# Minibinder design against a Streptomyces DUF4232 protein

The target is a DUF4232 domain-containing protein from Streptomyces sp. CB02009.

Target sequence: MEASSGPGGAAGPGGGVTLADGTAPCGTGQIRFEMRTVAEALRRVILVAVNTGERPCRLPATHPTVRFDEVAEAAIPSGVQGEAVVLAPSQRAFAGIVFPAVASPGRRGQSTRVSVALAPDDQPTWVTVRPGLTVRSAEVSGWFAASW

Starting binder: SRERRERFERLYANLARILEEFDRERERGGSSEAQLREAERVAERVLDSSDFRFDPDESEAILLFVKAELQYYGIPRSEAQRIVARVREALARR

Predicted complex (target, then binder):
């Protein structure tokens, strides 16, 4: 394959551990997360993952680990495991989050932060959600790509 | 504006209902071409009957919501992509 080249100097391609299709797994440090409230009344939010690194990476085919700060239990995976998503630099992937309605009025116990990890053993990243949400339990989907 | 926000919430509720109904029909009788065409047609009709126009960011958000619902229910990718394509076409016909 064509050797890499950059402005002002030559640099060979980095040698790294690659997955079966030749794309390295996404590291926590190269992914930025954000939460997007789509329809509060429907109790749906979307988790967004952005590859902020300079190289493509592969998200796992599993579900992300998601925990609302006011909820002891992690969100339950929903749906079937999808295919692994490959993210080029700046590309996005998404996971849907659904939480059942509760009969508890008022703002006490609202979650304003969510912890997210790509795998259960990874260091979590805290993500702000606005406005705060009343959550008792949640389900989270597997990843899907923007191009889908 | 609040009126626009409420209209979007109704649109999302209608789309969610259609996709939930499609999932139930699939589980009851398995996938069929007729069920898929019905879901496509009804979703398209919900968008075509909207009383307002969507800008590109709103269209992307609607598509994203539909994809998230299809993923949540575990709809096979080939069927899900057909529904997404029909929604995309409906959004493009502004």
């Amino acid at each position: 394959m064509e050797a890499s080249s950059g402005p002002g100097g030559a640099a060979g391609p980095g040698g790294g551990v690659t997955l079966a299709d030749g794309t390295a797994p996404c590291g926590t440090g190269q992914i930025r997360f954000e939460m997007r409230t789509v329809a509060e009344a429907l109790r749906r939010v979307i988790l967004v993952a952005v590859n902020t690194g300079e190289r493509p990476c592969r998200l796992p085919a599993t579900h992300p680990t998601v925990r609302f700060d006011e909820v002891a239990e992690a969100a339950i995976p929903s749906g079937v495991q999808g295919e692994a998503v490959v993210l080029a630099p700046s590309q996005r992937a998404f996971a849907g989050i659904v939480f059942p309605a509760v009969a508890s009025p008022g703002r006490r116990g609202q979650s304003t932060r969510v912890s997210v990890a790509l795998a259960p053993d990874d260091q979590p990243t805290w993500v702000t959600v606005r406005p705060g949400l009343t959550v008792r339990s949640a389900e989270v989907s597997g990843w899907f790509a923007a191009s889908w | 504006s609040r009126e626009r926000r409420e209209r979007f919430e109704r649109l999302y509720a209608n789309l969610a209902r259609i996709l939930e109904e499609f999932d139930r029909e699939r589980e009851r009788g398995g996938s069929s071409e007729a069920q898929l065409r019905e879901a496509e047609r009804v979703a398209e009709r919900v968008l075509d009957s909207s009383d307002f126009r969507f800008d590109p960011d709103e269209s992307e958000a609607i598509l994203l919501f539909v994809k998230a619902e299809l993923q949540y229910y575990g709809i096979p990718r080939s069927e899900a992509q057909r529904i997404v394509a029909r929604v995309r076409e409906a959004l493009a016909r502004r």

All complexes here are computer models, and the binding outcomes drawn from them are predictions, not measurements.

1. The first mutant, Y12E with L64E, is a far poorer predicted binder than the starting design. Binder Y12, in helix 1, normally lies against target V38 and A39, and binder L64, in helix 3, against target I46, F94 and F144. With the glutamates, no reliable pose emerges. Charge probably suits these nonpolar surfaces badly, though either mutation could be responsible.

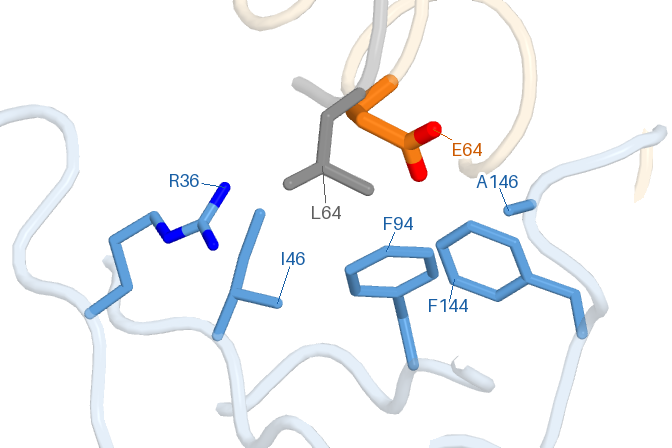
L64E overlaid on the earlier pose near target I46, F94 and F144, with the old side chain gray, the new one orange and target residues blue. Throughout, dashed lines are the polar contacts of just the one model drawn; the discussion ignores those that don't recur across predictions.

2. Y72H greatly underperforms the starting design in silico. The helix 3 tyrosine rests on target S78, V98 and E139 and hydrogen-bonds to E139, whereas the mutant cannot be placed with confidence. Histidine may be too small and polar to cover this patch.

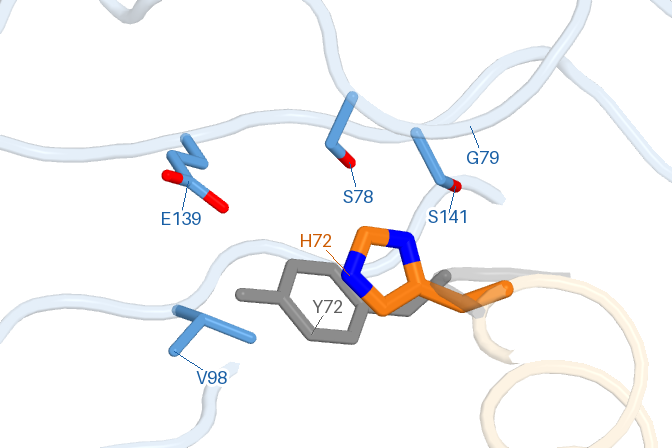
Y72H overlaid on the earlier pose, beside target S78, V98 and E139.

3. Y72D with R77W is far inferior to the starting design by the score, and its pose is unreliable. Aspartate removes the ring and would put a negative charge near target E139. Tryptophan replaces a helix 4 arginine that leans on target W148. The effects cannot be separated, and both mutations are dropped.

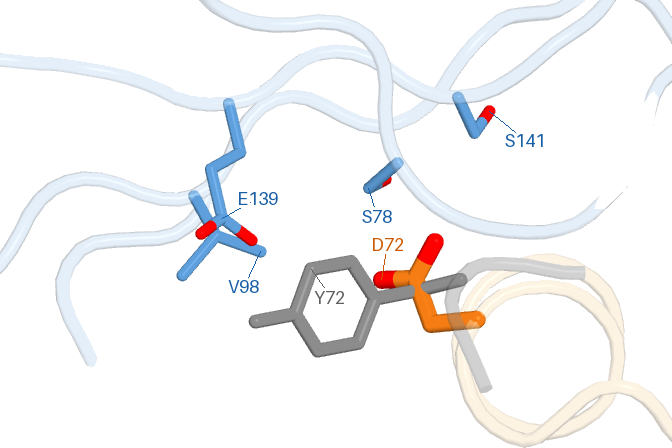
Y72D overlaid on the earlier pose, beside target S78, V98 and E139.

4. Y72F is predicted to bind more tightly than the starting design. The hydrogen bond to target E139 goes, but the ring keeps its contacts with S78, V98 and E139 and adds G96, V140 and S141. Binder F8 and L15 also gain contact with target V38. The site seems to favor a nonpolar ring over a hydrogen bond, consistent with the histidine and aspartate results. This becomes the best design so far.

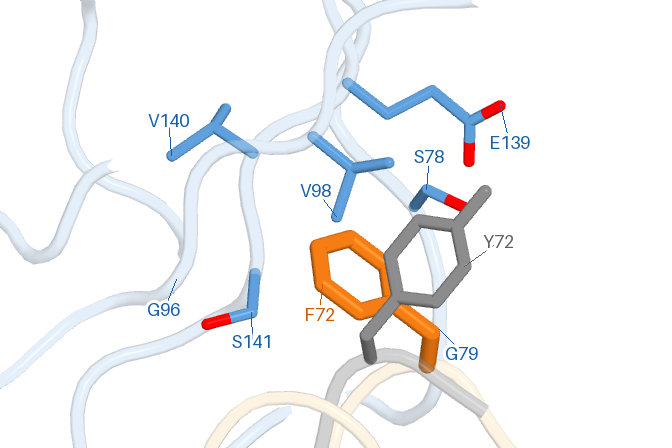
Y72F among target S78, G96, V98, E139, V140 and S141.

5. Adding F8N and L64I gives a poorer predicted binder than the best design so far. In helix 1, the asparagine loses the hold F8 had on target V38, while I64 still meets target I46, F94 and F144. Weaker helix 1 packing is a plausible cause, but the branched isoleucine may also fit less well.

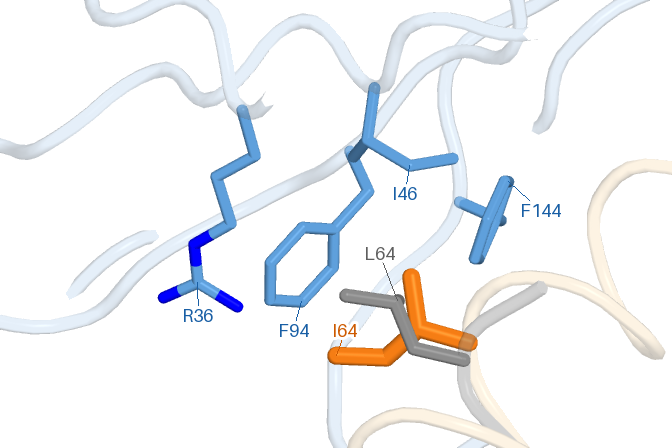
L64I next to target I46, F94 and F144.

6. With L15D and Q81M, the design is predicted to bind much more weakly than the best so far. Binder L15 in helix 1 covers target V38 and L42, and Q81 in helix 4 lies on target W148. Neither replacement keeps a stable contact. The binder shifts, and its Y12 and L19 lose contacts too. A charge facing the hydrophobic patch is the likelier culprit, though it is not tested alone.

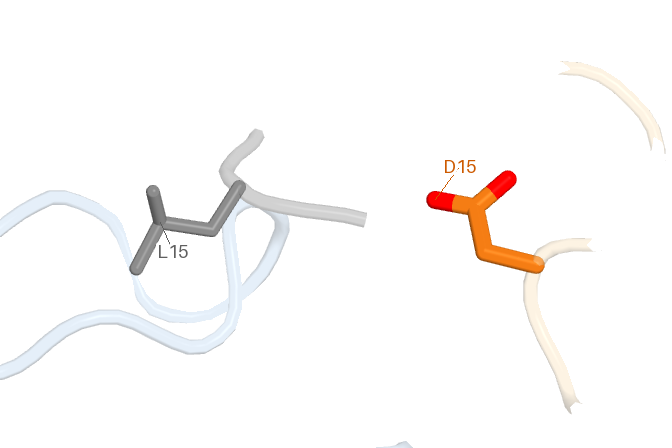
L15D, with the earlier binder overlaid on the new pose and no target residue near enough to draw.

7. F65M underperforms the best design so far in silico. The helix 3 methionine touches the same target residues as the phenylalanine: V38, R44 and I46. However, binder F8, Y12 and L15 all lose V38, and a new salt bridge from binder E60 to target R36 does not make up the difference. The rigid ring may help organize the packing around V38.

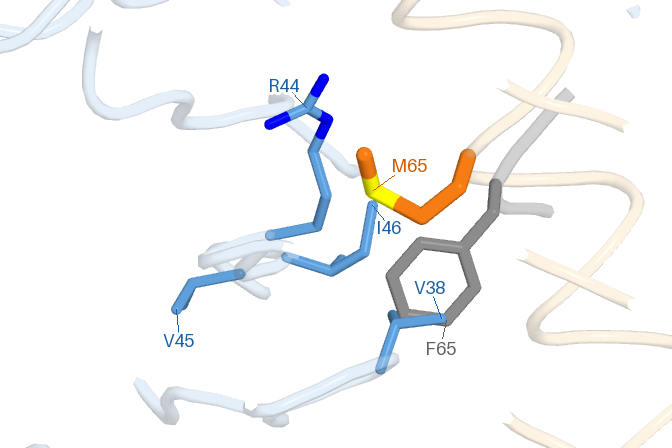
F65M beside target V38, R44 and I46.

8. By the score, Y73M is inferior to the best design so far. This loop tyrosine only grazes target V80, and methionine makes no lasting contact, so direct contacts explain little. Elsewhere, binder L64 loses target F144, L70 loses W148 and Q71 loses S141, suggesting an indirect effect on how helix 3 sits.

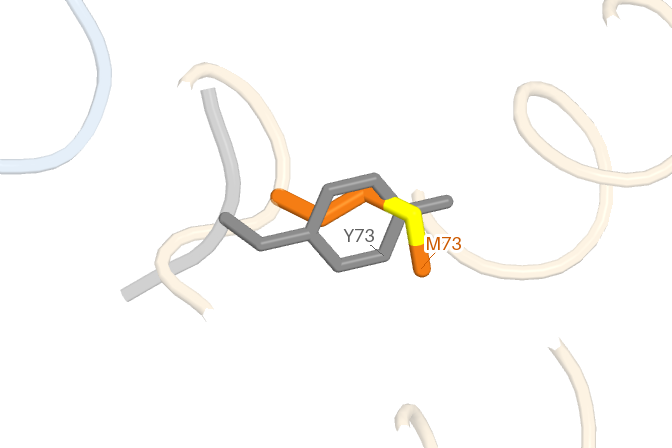
Y73M, with no target residue near enough to draw.

9. Y73F with Q81A is predicted to bind more weakly than the best design so far. F73 makes no consistent target contact, and A81 only brushes target W148, against which the longer glutamine packs. Binder L70 and Q71 lose the same contacts as with Y73M. The tyrosine may therefore have a supporting role, although the shortened residue 81 could also contribute.

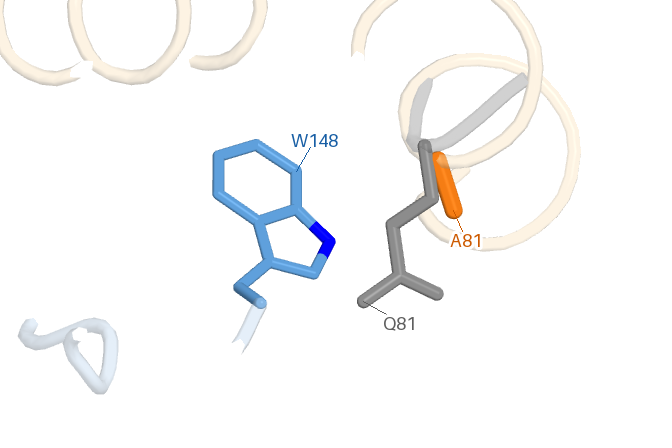
Q81A next to target W148.

10. L11N with Q71E falls far below the best design so far in silico and yields no dependable pose. Binder L11, in helix 1, only skims target V38. Q71, in helix 3, lies against target S141, F144 and W148, and its backbone hydrogen-bonds to that of V80. Glutamate has a similar shape, so its charge may be unwelcome beside those rings, but L11N could also disturb the binder's fold.

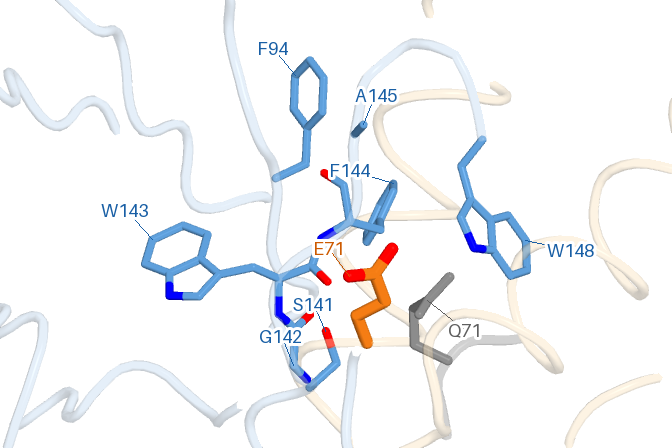
Q71E overlaid on the earlier pose, near target S141, F144 and W148.

11. Q71Y with F72Y is a much poorer predicted binder than the best design so far. Y71 packs against target V80, S141, F144 and W148 but lacks the backbone hydrogen bond, and Y72 keeps only target V98 and E139. The pose moves, and binder L15 and L19 leave target L42. Restoring Y72 undoes the earlier gain, and the bulk at 71 may add to the damage.

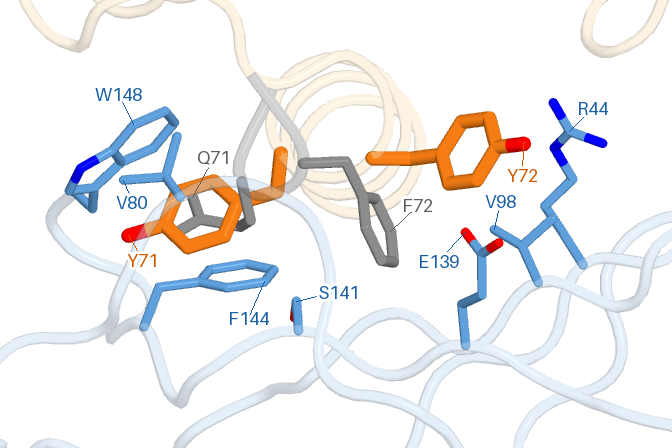
Q71Y and F72Y among target V80, V98, E139, S141, F144 and W148.

12. The F8L, R41A mutant is inferior by the score to the best design so far. Leucine does not keep the contact F8 makes with target V38, and binder L15 loses V38 as well. Binder position 41, in helix 2, has no stable target contact either way. Together with F8N, this suggests that position 8 needs a large side chain, though neither mutant isolates it.

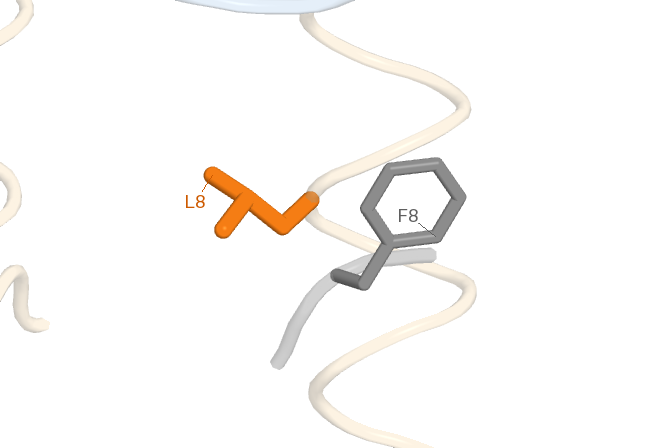
F8L, with the earlier binder overlaid on the new pose and no target residue near enough to draw.

13. A61L with A68I outperforms the best design so far in silico. Both enlarge alanines in helix 3. A68 touches only target F144, whereas I68 also reaches I46 and G96. A61 has no steady contact, and L61 lightly touches target R36, V38 and I46. Fuller hydrophobic packing probably explains the gain, but the credit belongs to the pair. Both are carried forward with Y72F as the new best design so far.

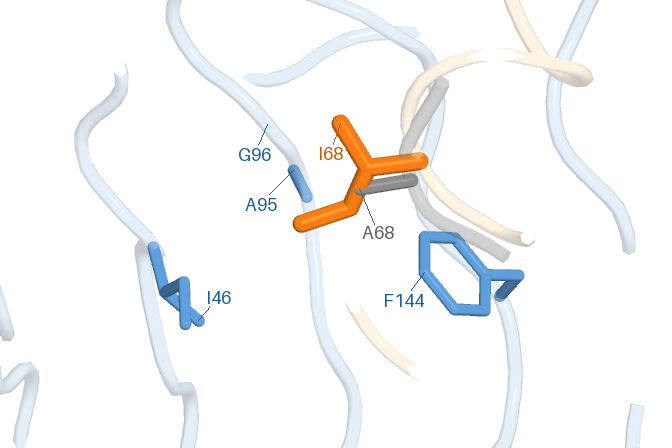
A68I against target I46, G96 and F144.

14. L64A is predicted to bind more weakly than this three-mutation design. Leucine spans target I46, F94 and F144, while alanine reaches only F94, probably leaving a gap in the hydrophobic interface. A new salt bridge between binder D57 and target R92 does not compensate.

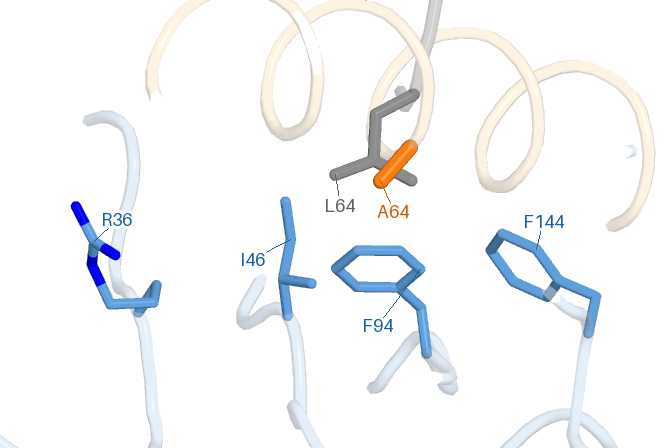
L64A near target I46, F94 and F144.

15. K67L is far inferior by the score to the best design so far. Leucine in helix 3 still packs against target F144 and W148, but cannot make the lysine's hydrogen bond to the backbone of target A146. Binder F8, L15 and L19 also lose contacts. Lysine appears to do two jobs, with its carbon chain lying on the rings and its amino group anchoring the target's terminal loop.

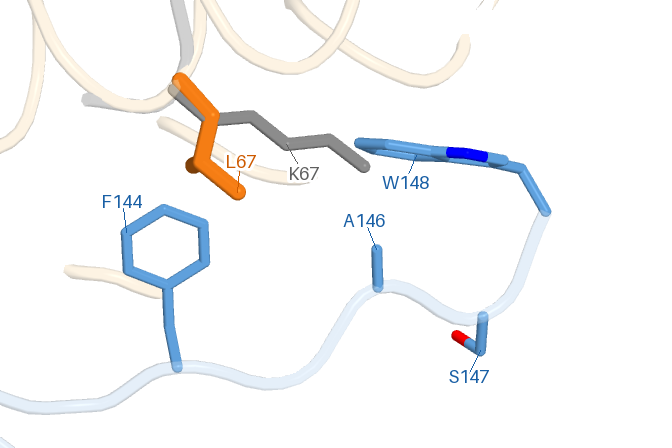
K67L beside target F144, A146 and W148.

The best design overall carries A61L, A68I and Y72F, and is a better predicted binder than the starting design.

Final binder: SRERRERFERLYANLARILEEFDRERERGGSSEAQLREAERVAERVLDSSDFRFDPDESELILLFVKIELQFYGIPRSEAQRIVARVREALARR

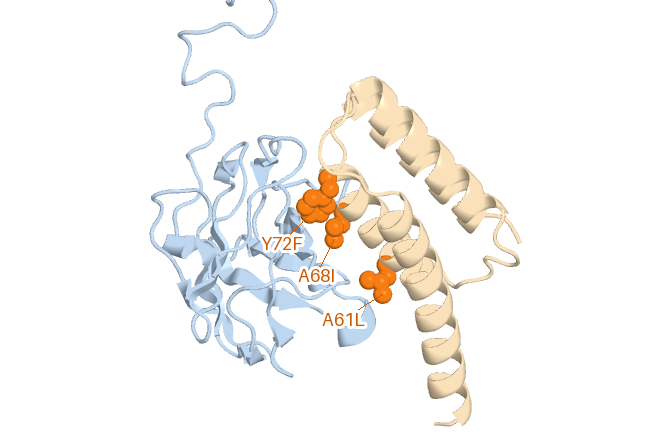
The final complex, with the target pale blue, the binder pale orange and side chains that differ from the start shown as orange spheres.

The predictions favor a largely hydrophobic interface centered on binder helix 3. Leucine at 64 and isoleucine at 68, the latter tested only alongside L61, cover the target surface around I46, F94 and F144. Phenylalanine is preferred at 65, against target V38, R44 and I46, and at 72, against target V98 and E139 to S141. In helix 1, F8, Y12, L15 and L19 supply large, mostly nonpolar side chains for target V38, A39 and L42, while helix 4 rests on target W148.

The models also favor keeping certain polar binder residues: K67 for its hydrogen bond to target A146, Y73 despite its slight contact and, less certainly, Q71. Salt bridges from binder D23 and E69 to target R44 appear in the final model but are untested. The predictions argue against acidic residues facing the hydrophobic patches, smaller side chains at 8 or 64, a polar group at 72, and trading the lysine at 67 for a purely nonpolar side chain.